The target was a bacterial DUF5619 domain-containing protein.

Target sequence: MTLYHIHLVMARNKEFPEGNVHRGYDIHAPLDADGHLDKAAWEKSPSSSTVMRFWDGERSALGYLVHHPKGGWAFDYDPADADDDETGFRLSSHIFKQGEYISIRDHGEDELHTFVIDAVTQVN

Starting binder: SEDEEVEEIIKKFKKMKKKGPIALLLFVLQGIARLIKKLFGKKNPETKKIVDQIEEANFKADVEKKKELALKLANKYKDKFSEIYDDIKKVLQ

Predicted structure:
């Protein structure tokens, strides 16, 4: 399985006209040759796909990147809660390459935030 | 009480087992560790340290280190979680 570290930073927006490198995500995930999330590889080693949210100098959340039967990818910050659906984002068609944009609505957020993929690095 | 909290963790394990193998795996590698830290971490610095090391291994996506540390934690509390211990080892193989 080819595992990648994906570094996301907040893209330019109304609040931050130049973006914000102190807000984003560090994700580990398997990617296929086209840069899409590889569900088959994820199924073989689900615990390898992780997410850490950093927000203004804090590691504000740490969990897993998971695929739901409904066909969506989500962040799961609390694996001990069987009833908790963690996500407000959809990544099924996104290409994970440097310079691409991803919009995420995380758990407990009112609005969709857009991030730029700052780096994609193979880790194995 | 402590016994009641242990029983709640065992119930959560069984619930995750019914939900599916991926839910159970993620619970064993991270979810149960956070619950054990909450229950025993103030009284037991070694427990807190092991769980903090699991969280760092999760951050680094170090699967082999996660499994090693999760097994160490399970062995430490084998007697309290005897009902599910063999299942935990099976998940970590």
């Amino acid at each position: 399985m080819t595992l990648y570290h994906i570094h996301l930073v907040m893209a330019r927006n109304k609040e931050f006209p130049e973006g914000n490198v102190h807000r984003g995500y560090d994700i580990h995930a398997p990617l296929d040759a086209d840069g899409h999330l590889d569900k088959a590889a994820w199924e073989k080693s689900p615990s390898s796909s992780t997410v850490m949210r950093f927000w203004d100098g804090e590691r504000s959340a740490l969990g897993y990147l998971v695929h739901h039967p409904k066909g969506g990818w989500a962040f799961d910050y609390d694996p001990a809660d069987a009833d908790d659906d963690e996500t407000g984002f959809r990544l099924s068609s996104h290409i994970f390459k440097q310079g691409e944009y991803i919009s995420i609505r995380d758990h407990g957020e009112d609005e969709l935030h857009t991030f730029v993929i700052d780096a994609v690095t193979q880790v194995n | 009480s402590e016994d009641e909290e242990v029983e709640e963790i065992i119930k959560k394990f069984k619930k995750m087992k019914k939900k599916g193998p991926i839910a159970l795996l993620l619970f064993v590698l991270q979810g149960i560790a956070r619950l054990i830290k909450k229950l025993f971490g103030k009284k037991n610095p070694e427990t807190k340290k092991i769980v903090d090391q699991i969280e760092e291994a999760n951050f680094k996506a170090d699967v082999e280190k996660k499994k090693e540390l999760a097994l160490k934690l399970a062995n430490k509390y084998k007697d309290k979680f005897s009902e599910i211990y063999d299942d935990i080892k099976k998940v970590l193989q």

Every structure here was modeled, and every verdict on binding was predicted from those models rather than measured.

## Design 1: K19Y

We began in the binder's first helix with K19Y, which underperformed the starting design in silico. The lysine had rested against target A82 and hydrogen-bonded to its backbone. Tyrosine kept the packing but not the bond, and binder K15 and M16 also lost contacts, suggesting a looser hold on this target loop.

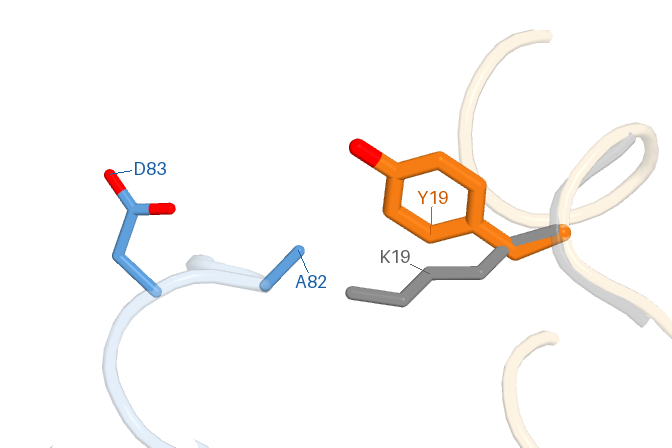
K19Y beside target A82 and D83, with the old side chain gray, the new one orange and target residues blue. Only one of the repeated predictions is pictured each time, with dashes for its possible hydrogen bonds; the description keeps to bonds found in a majority of the models.

## Design 2: K15R

One turn away, K15R performed about as well as the incumbent, still the starting design. Arginine reproduced the lysine's packing on target A82 and its salt bridge to D83, so either positive side chain seemed to serve. Lysine stayed.

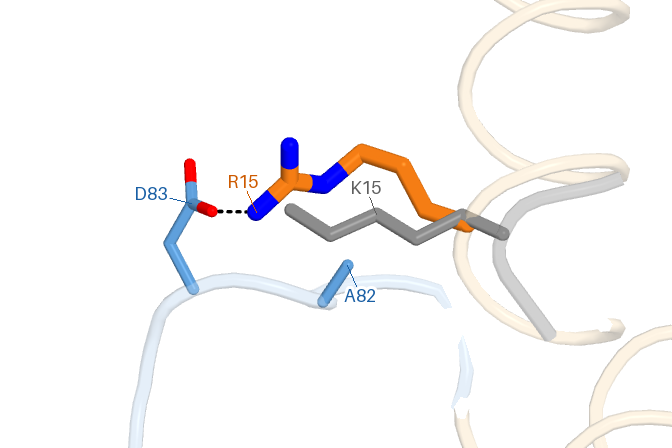
K15R near target A82 and D83.

## Design 3: V63Y

In helix 4, V63Y underperformed by a wide margin in silico. The compact valine had sat against target S48. An aromatic ring may have been too large there, but the complex could not be modeled reliably, so the cause remained uncertain.

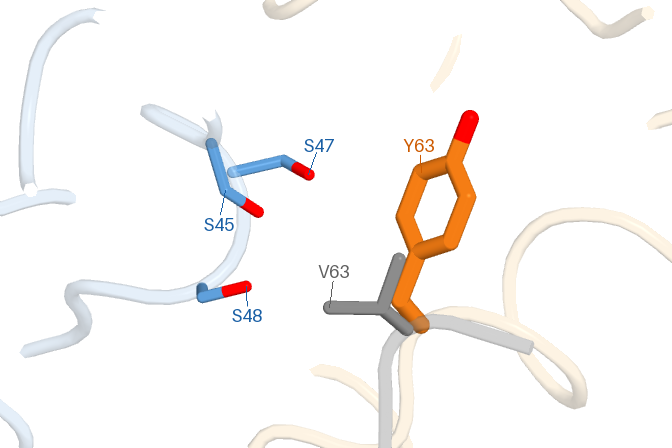
V63Y with target S45, S47 and S48.

## Design 4: G31W

G31W, in helix 2, greatly underperformed the incumbent in silico. Glycine had only grazed target P79 and A80, and the tryptophan design yielded no trustworthy binding arrangement. Perhaps the absence of a side chain was what let that loop approach the helix.

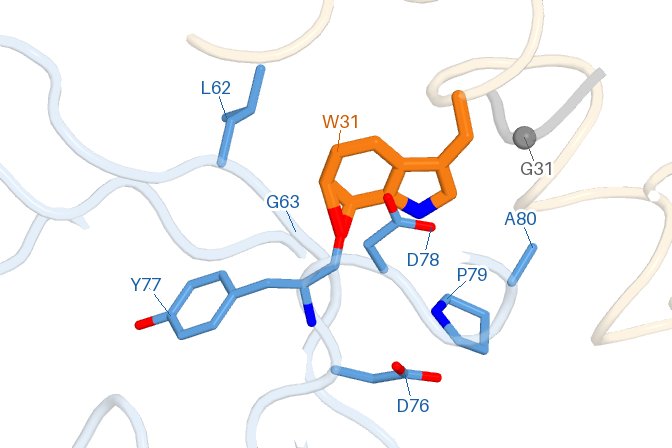
G31W facing target L62, G63 and D76 through A80.

## Design 5: K66Q

With K66Q in helix 4, the design far outperformed the incumbent in silico and replaced it. Glutamine preserved the lysine's hydrogen bond to the backbone of target S47 and added one to that serine's side chain, although binder Q30 lost its bond to target L62. A neutral amide, able to donate and accept hydrogen bonds, plausibly suited this polar patch better.

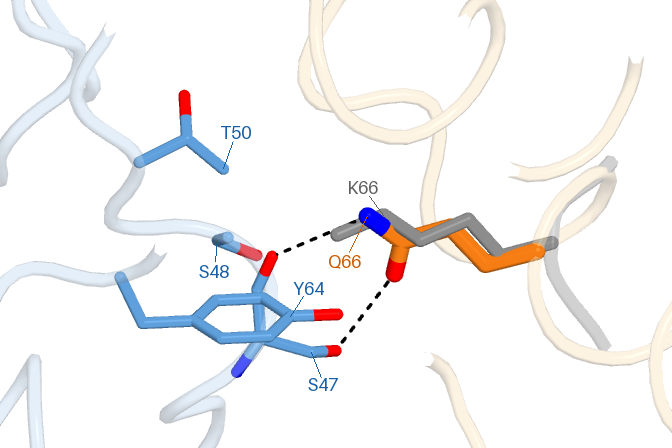
K66Q among target S47, S48, T50 and Y64.

## Design 6: Y77H

On the K66Q background, the binder mutation Y77H made little difference in silico and was set aside. Neither residue at this helix 4 position touched the target consistently, which probably explained the indifference.

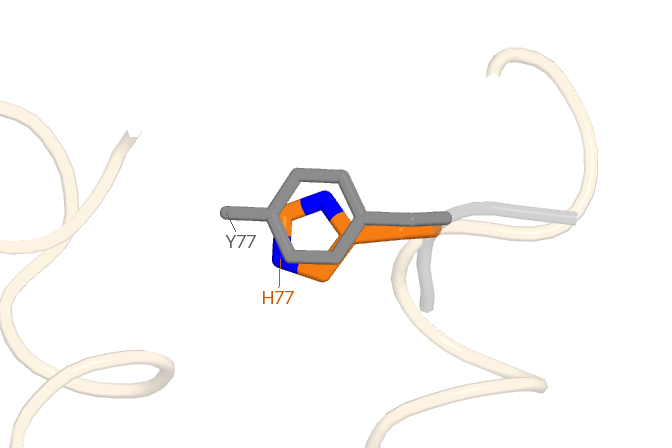
Binder Y77H, with no target residue near enough to draw.

## Design 7: I22L

I22L, early in helix 2, underperformed heavily in silico. Leucine still touched target W42 and P46, but other contacts shifted. Binder K12 lost a backbone bond to target A80, and binder L25 and Q30 came away from target P46 and P79, while new contacts formed with target L62 and D26. The altered branching may have reseated the binder, though the contacts did not clearly explain so large a drop.

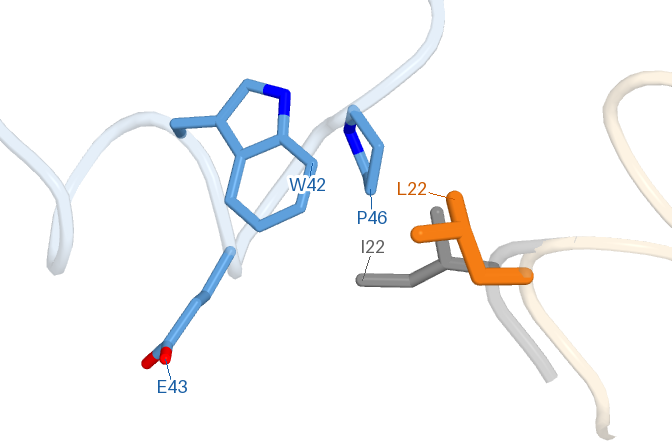
I22L against target W42, E43 and P46.

## Design 8: N58I

In helix 3, N58I outperformed the incumbent in silico and was carried forward alongside K66Q. Asparagine had scarcely reached target T50, L62 and Y64. Isoleucine packed against all three and made a backbone hydrogen bond with T50, so covering these strand residues with a nonpolar group was the likely benefit. Elsewhere, binder Q30 regained its bond to target L62, binder F59 left that leucine, and binder Q66 traded the side chain of target S47 for Y64.

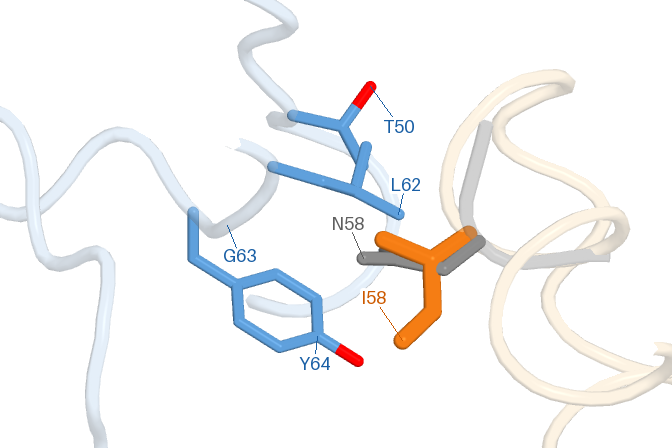
N58I over target T50, L62, G63 and Y64.

## Design 9: Q30L

Against the new incumbent, Q30L in helix 2 came out about even and was not adopted. Leucine retained the packing on target Y64 and P79 but could not hydrogen-bond to the L62 backbone. That bond appeared dispensable, at least with a nonpolar replacement.

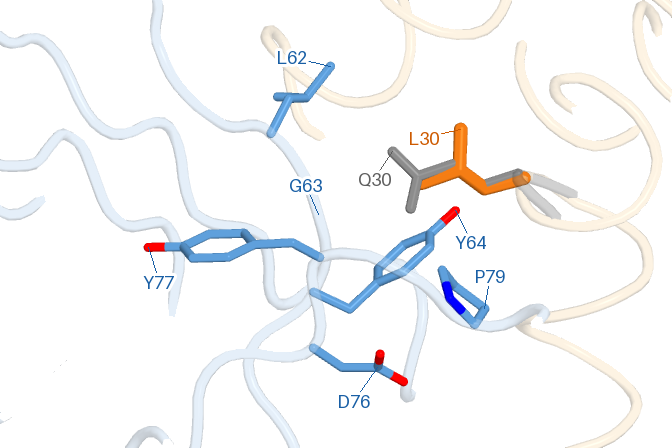
Q30L near target L62, Y64 and P79.

## Design 10: I58R

I58R underperformed the incumbent in silico. Arginine kept all of isoleucine's contacts and reached target G63 too, while binder R34 gained a salt bridge to target D78. However, binder M16, L26 and Q30 each lost a contact. A long, charged side chain may have fitted this largely nonpolar patch poorly, despite touching more of it.

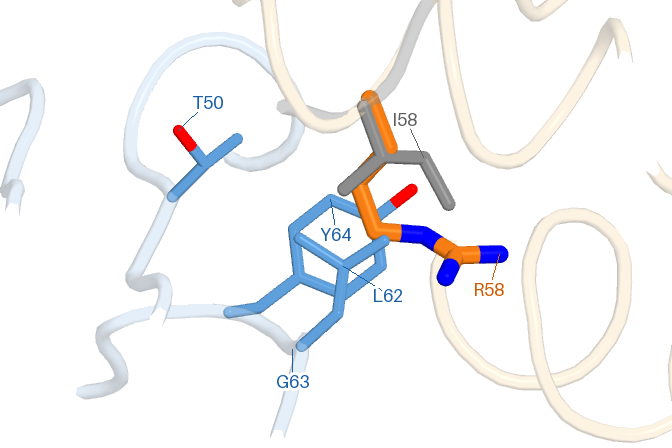
I58R beside target T50, L62, G63 and Y64.

## Design 11: I58S

At the same position, I58S also underperformed in silico. The backbone bond with target T50 survived, but the packing on T50, L62 and Y64 vanished, and binder L26 and Q30 each lost a contact. This suggested that isoleucine's value lay in its nonpolar bulk.

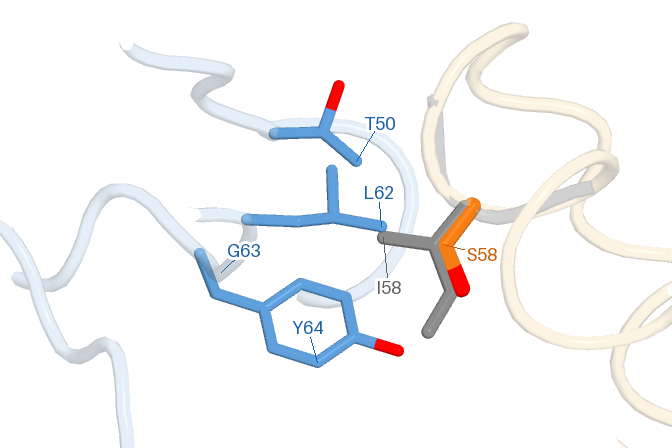
I58S with target T50, L62, G63 and Y64.

## Design 12: I22W

I22W roughly matched the incumbent in silico, so isoleucine remained. Tryptophan held on to target W42 and P46 and extended to V66 and H68, for no predicted gain. Since this large ring was tolerated, leucine's poor showing seemed more a matter of shape than size.

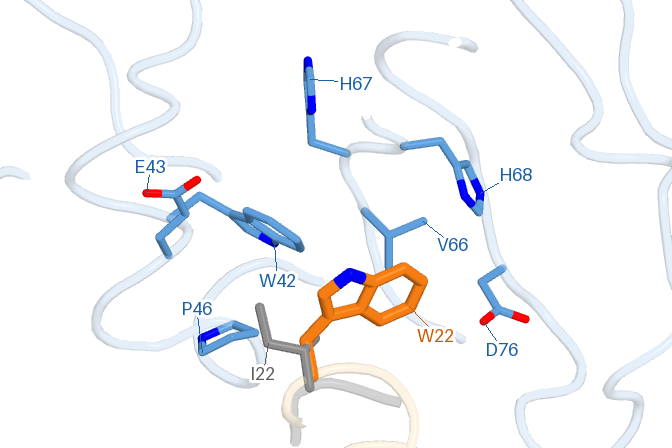
I22W among target W42, P46, V66 and H68.

## Design 13: G31Y

The design carrying G31Y underperformed in silico. Where glycine had merely brushed the target loop, tyrosine packed on D78 and A80. Yet binder M16 and L26 lost their contacts with target A80 and P79, and packing around target P46 rearranged. As with tryptophan here, a bulky ring probably displaced neighboring interactions.

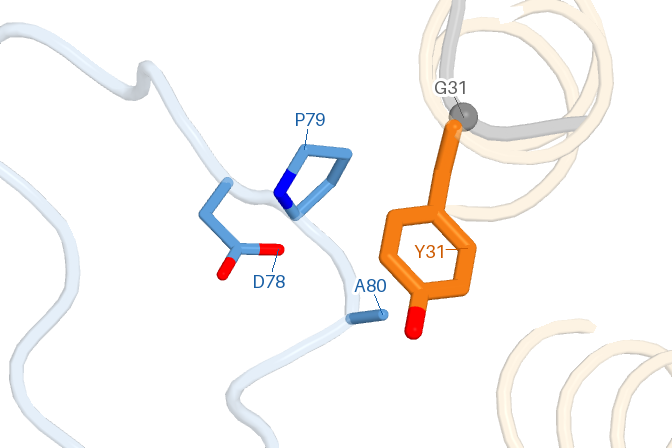
G31Y next to target D78, P79 and A80.

## Design 14: L26Y

In silico, little separated the helix 2 mutation L26Y from the incumbent. Leucine had touched target S47, Y64 and P79. Tyrosine exchanged S47 for P46 and V66, and hydrogen-bonded to W42 and the P46 backbone. The cost of removing water from its hydroxyl may have offset those bonds. Leucine was retained.

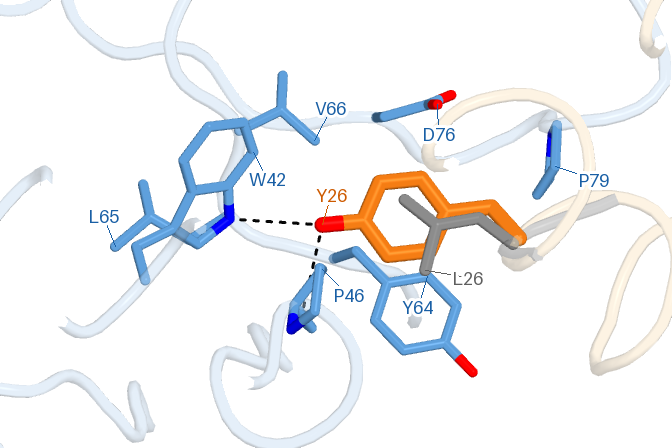
L26Y surrounded by target W42, P46, Y64, V66 and P79.

## Design 15: F27Y

Next door, F27Y ran level with the incumbent and was dropped. Both rings lay against target A80, and the added hydroxyl found no hydrogen-bonding partner on the target.

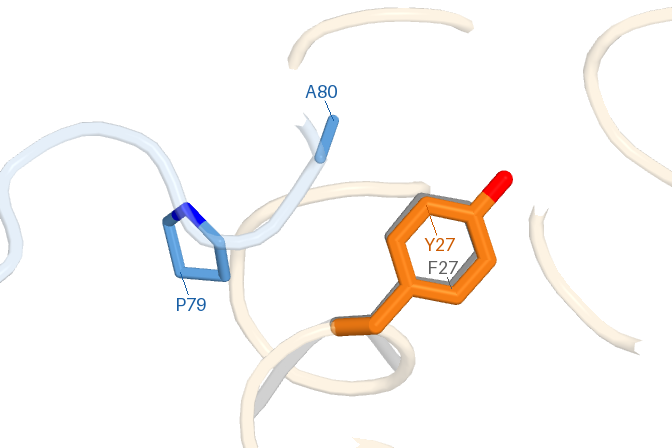
F27Y beside target P79 and A80.

## Design 16: F59V

F59V, in helix 3, neither outperformed nor underperformed appreciably in silico. Phenylalanine had covered target M52 and R59, whereas valine touched R59 and L62. One nonpolar contact apparently compensated for another, and the incumbent stood.

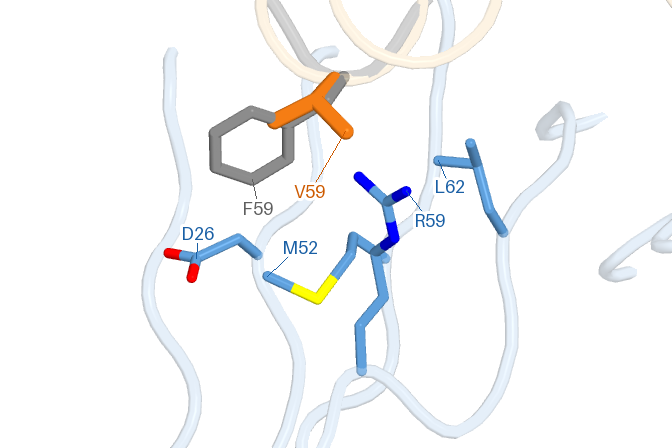
F59V with target D26, M52, R59 and L62.

## Design 17: F59Q

F59Q likewise produced a near tie and was not kept. Glutamine packed on target M52 and L62 and hydrogen-bonded to target R59, whose salt bridge switched from binder E56 to E55. The position did not seem to require an aromatic ring.

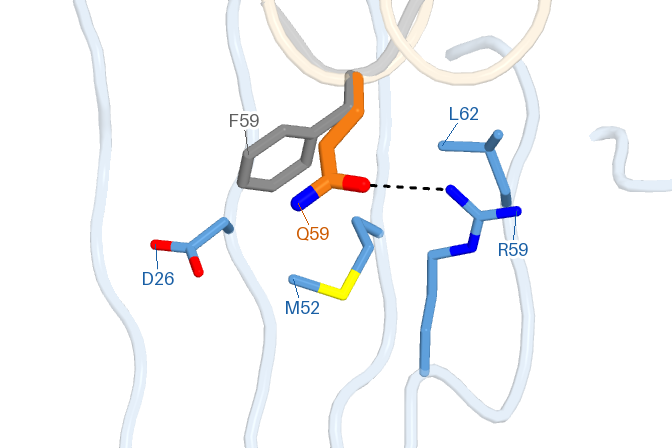
F59Q near target D26, M52, R59 and L62.

## Design 18: L25F

Back in helix 2, L25F left predicted performance essentially unchanged. Leucine had leaned on target P46, while phenylalanine met S47 instead. Binder L26 picked up target P46 and binder F27 reached target P79, so neighbors may have absorbed the change. Leucine stayed.

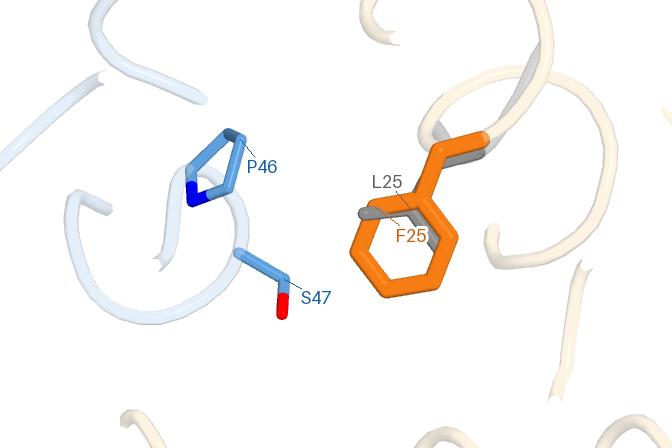
L25F alongside target P46 and S47.

## Design 19: I58V

I58V performed on a par with the incumbent in silico and did not replace it. Valine still packed on target T50, L62 and Y64, though without the backbone bond to T50. Serine had done the reverse and underperformed, which pointed to packing as the more important contribution.

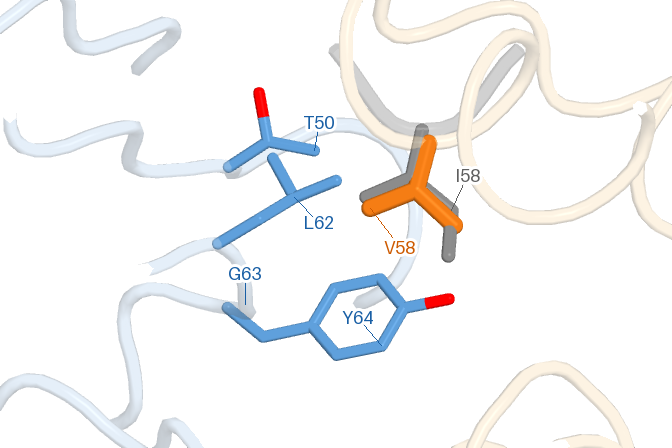
I58V over target T50, L62, G63 and Y64.

## What the target wanted

The best design was K66Q+N58I, which far outperformed the starting binder in silico.

Final binder: SEDEEVEEIIKKFKKMKKKGPIALLLFVLQGIARLIKKLFGKKNPETKKIVDQIEEAIFKADVEKQKELALKLANKYKDKFSEIYDDIKKVLQ

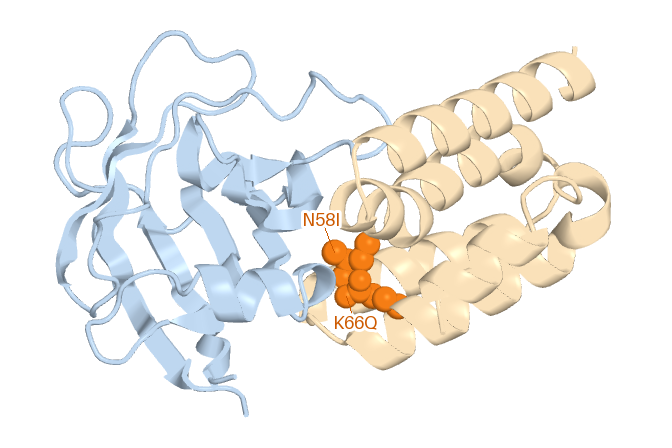
The final complex, with the target pale blue, the binder pale orange and the K66Q+N58I side chains as orange spheres.

The predictions favored a branched nonpolar residue, isoleucine or valine, at binder position 58, covering target T50, L62 and Y64. At binder position 66 they favored glutamine over lysine, with hydrogen bonds to target S47 and Y64.

Around these, the preferred models held the target's A80 to A82 loop with binder K12, K15, M16 and K19, and met target W42 and P46 with isoleucine or tryptophan at position 22. Binder R34 bonded to the backbones of target L62 and Y77, and binder E56 paired with target R59, though neither binder residue was varied. Binder positions 15, 25, 26, 27, 30 and 59 tolerated the replacements tried, without benefit.

The predictions argued against large rings in place of binder G31 or V63, tyrosine at 19, leucine at 22, and polar or charged residues at 58. Overall, they appeared to reward side chains matched to the local shape and polarity, since extra contacts alone did not reliably improve predicted binding.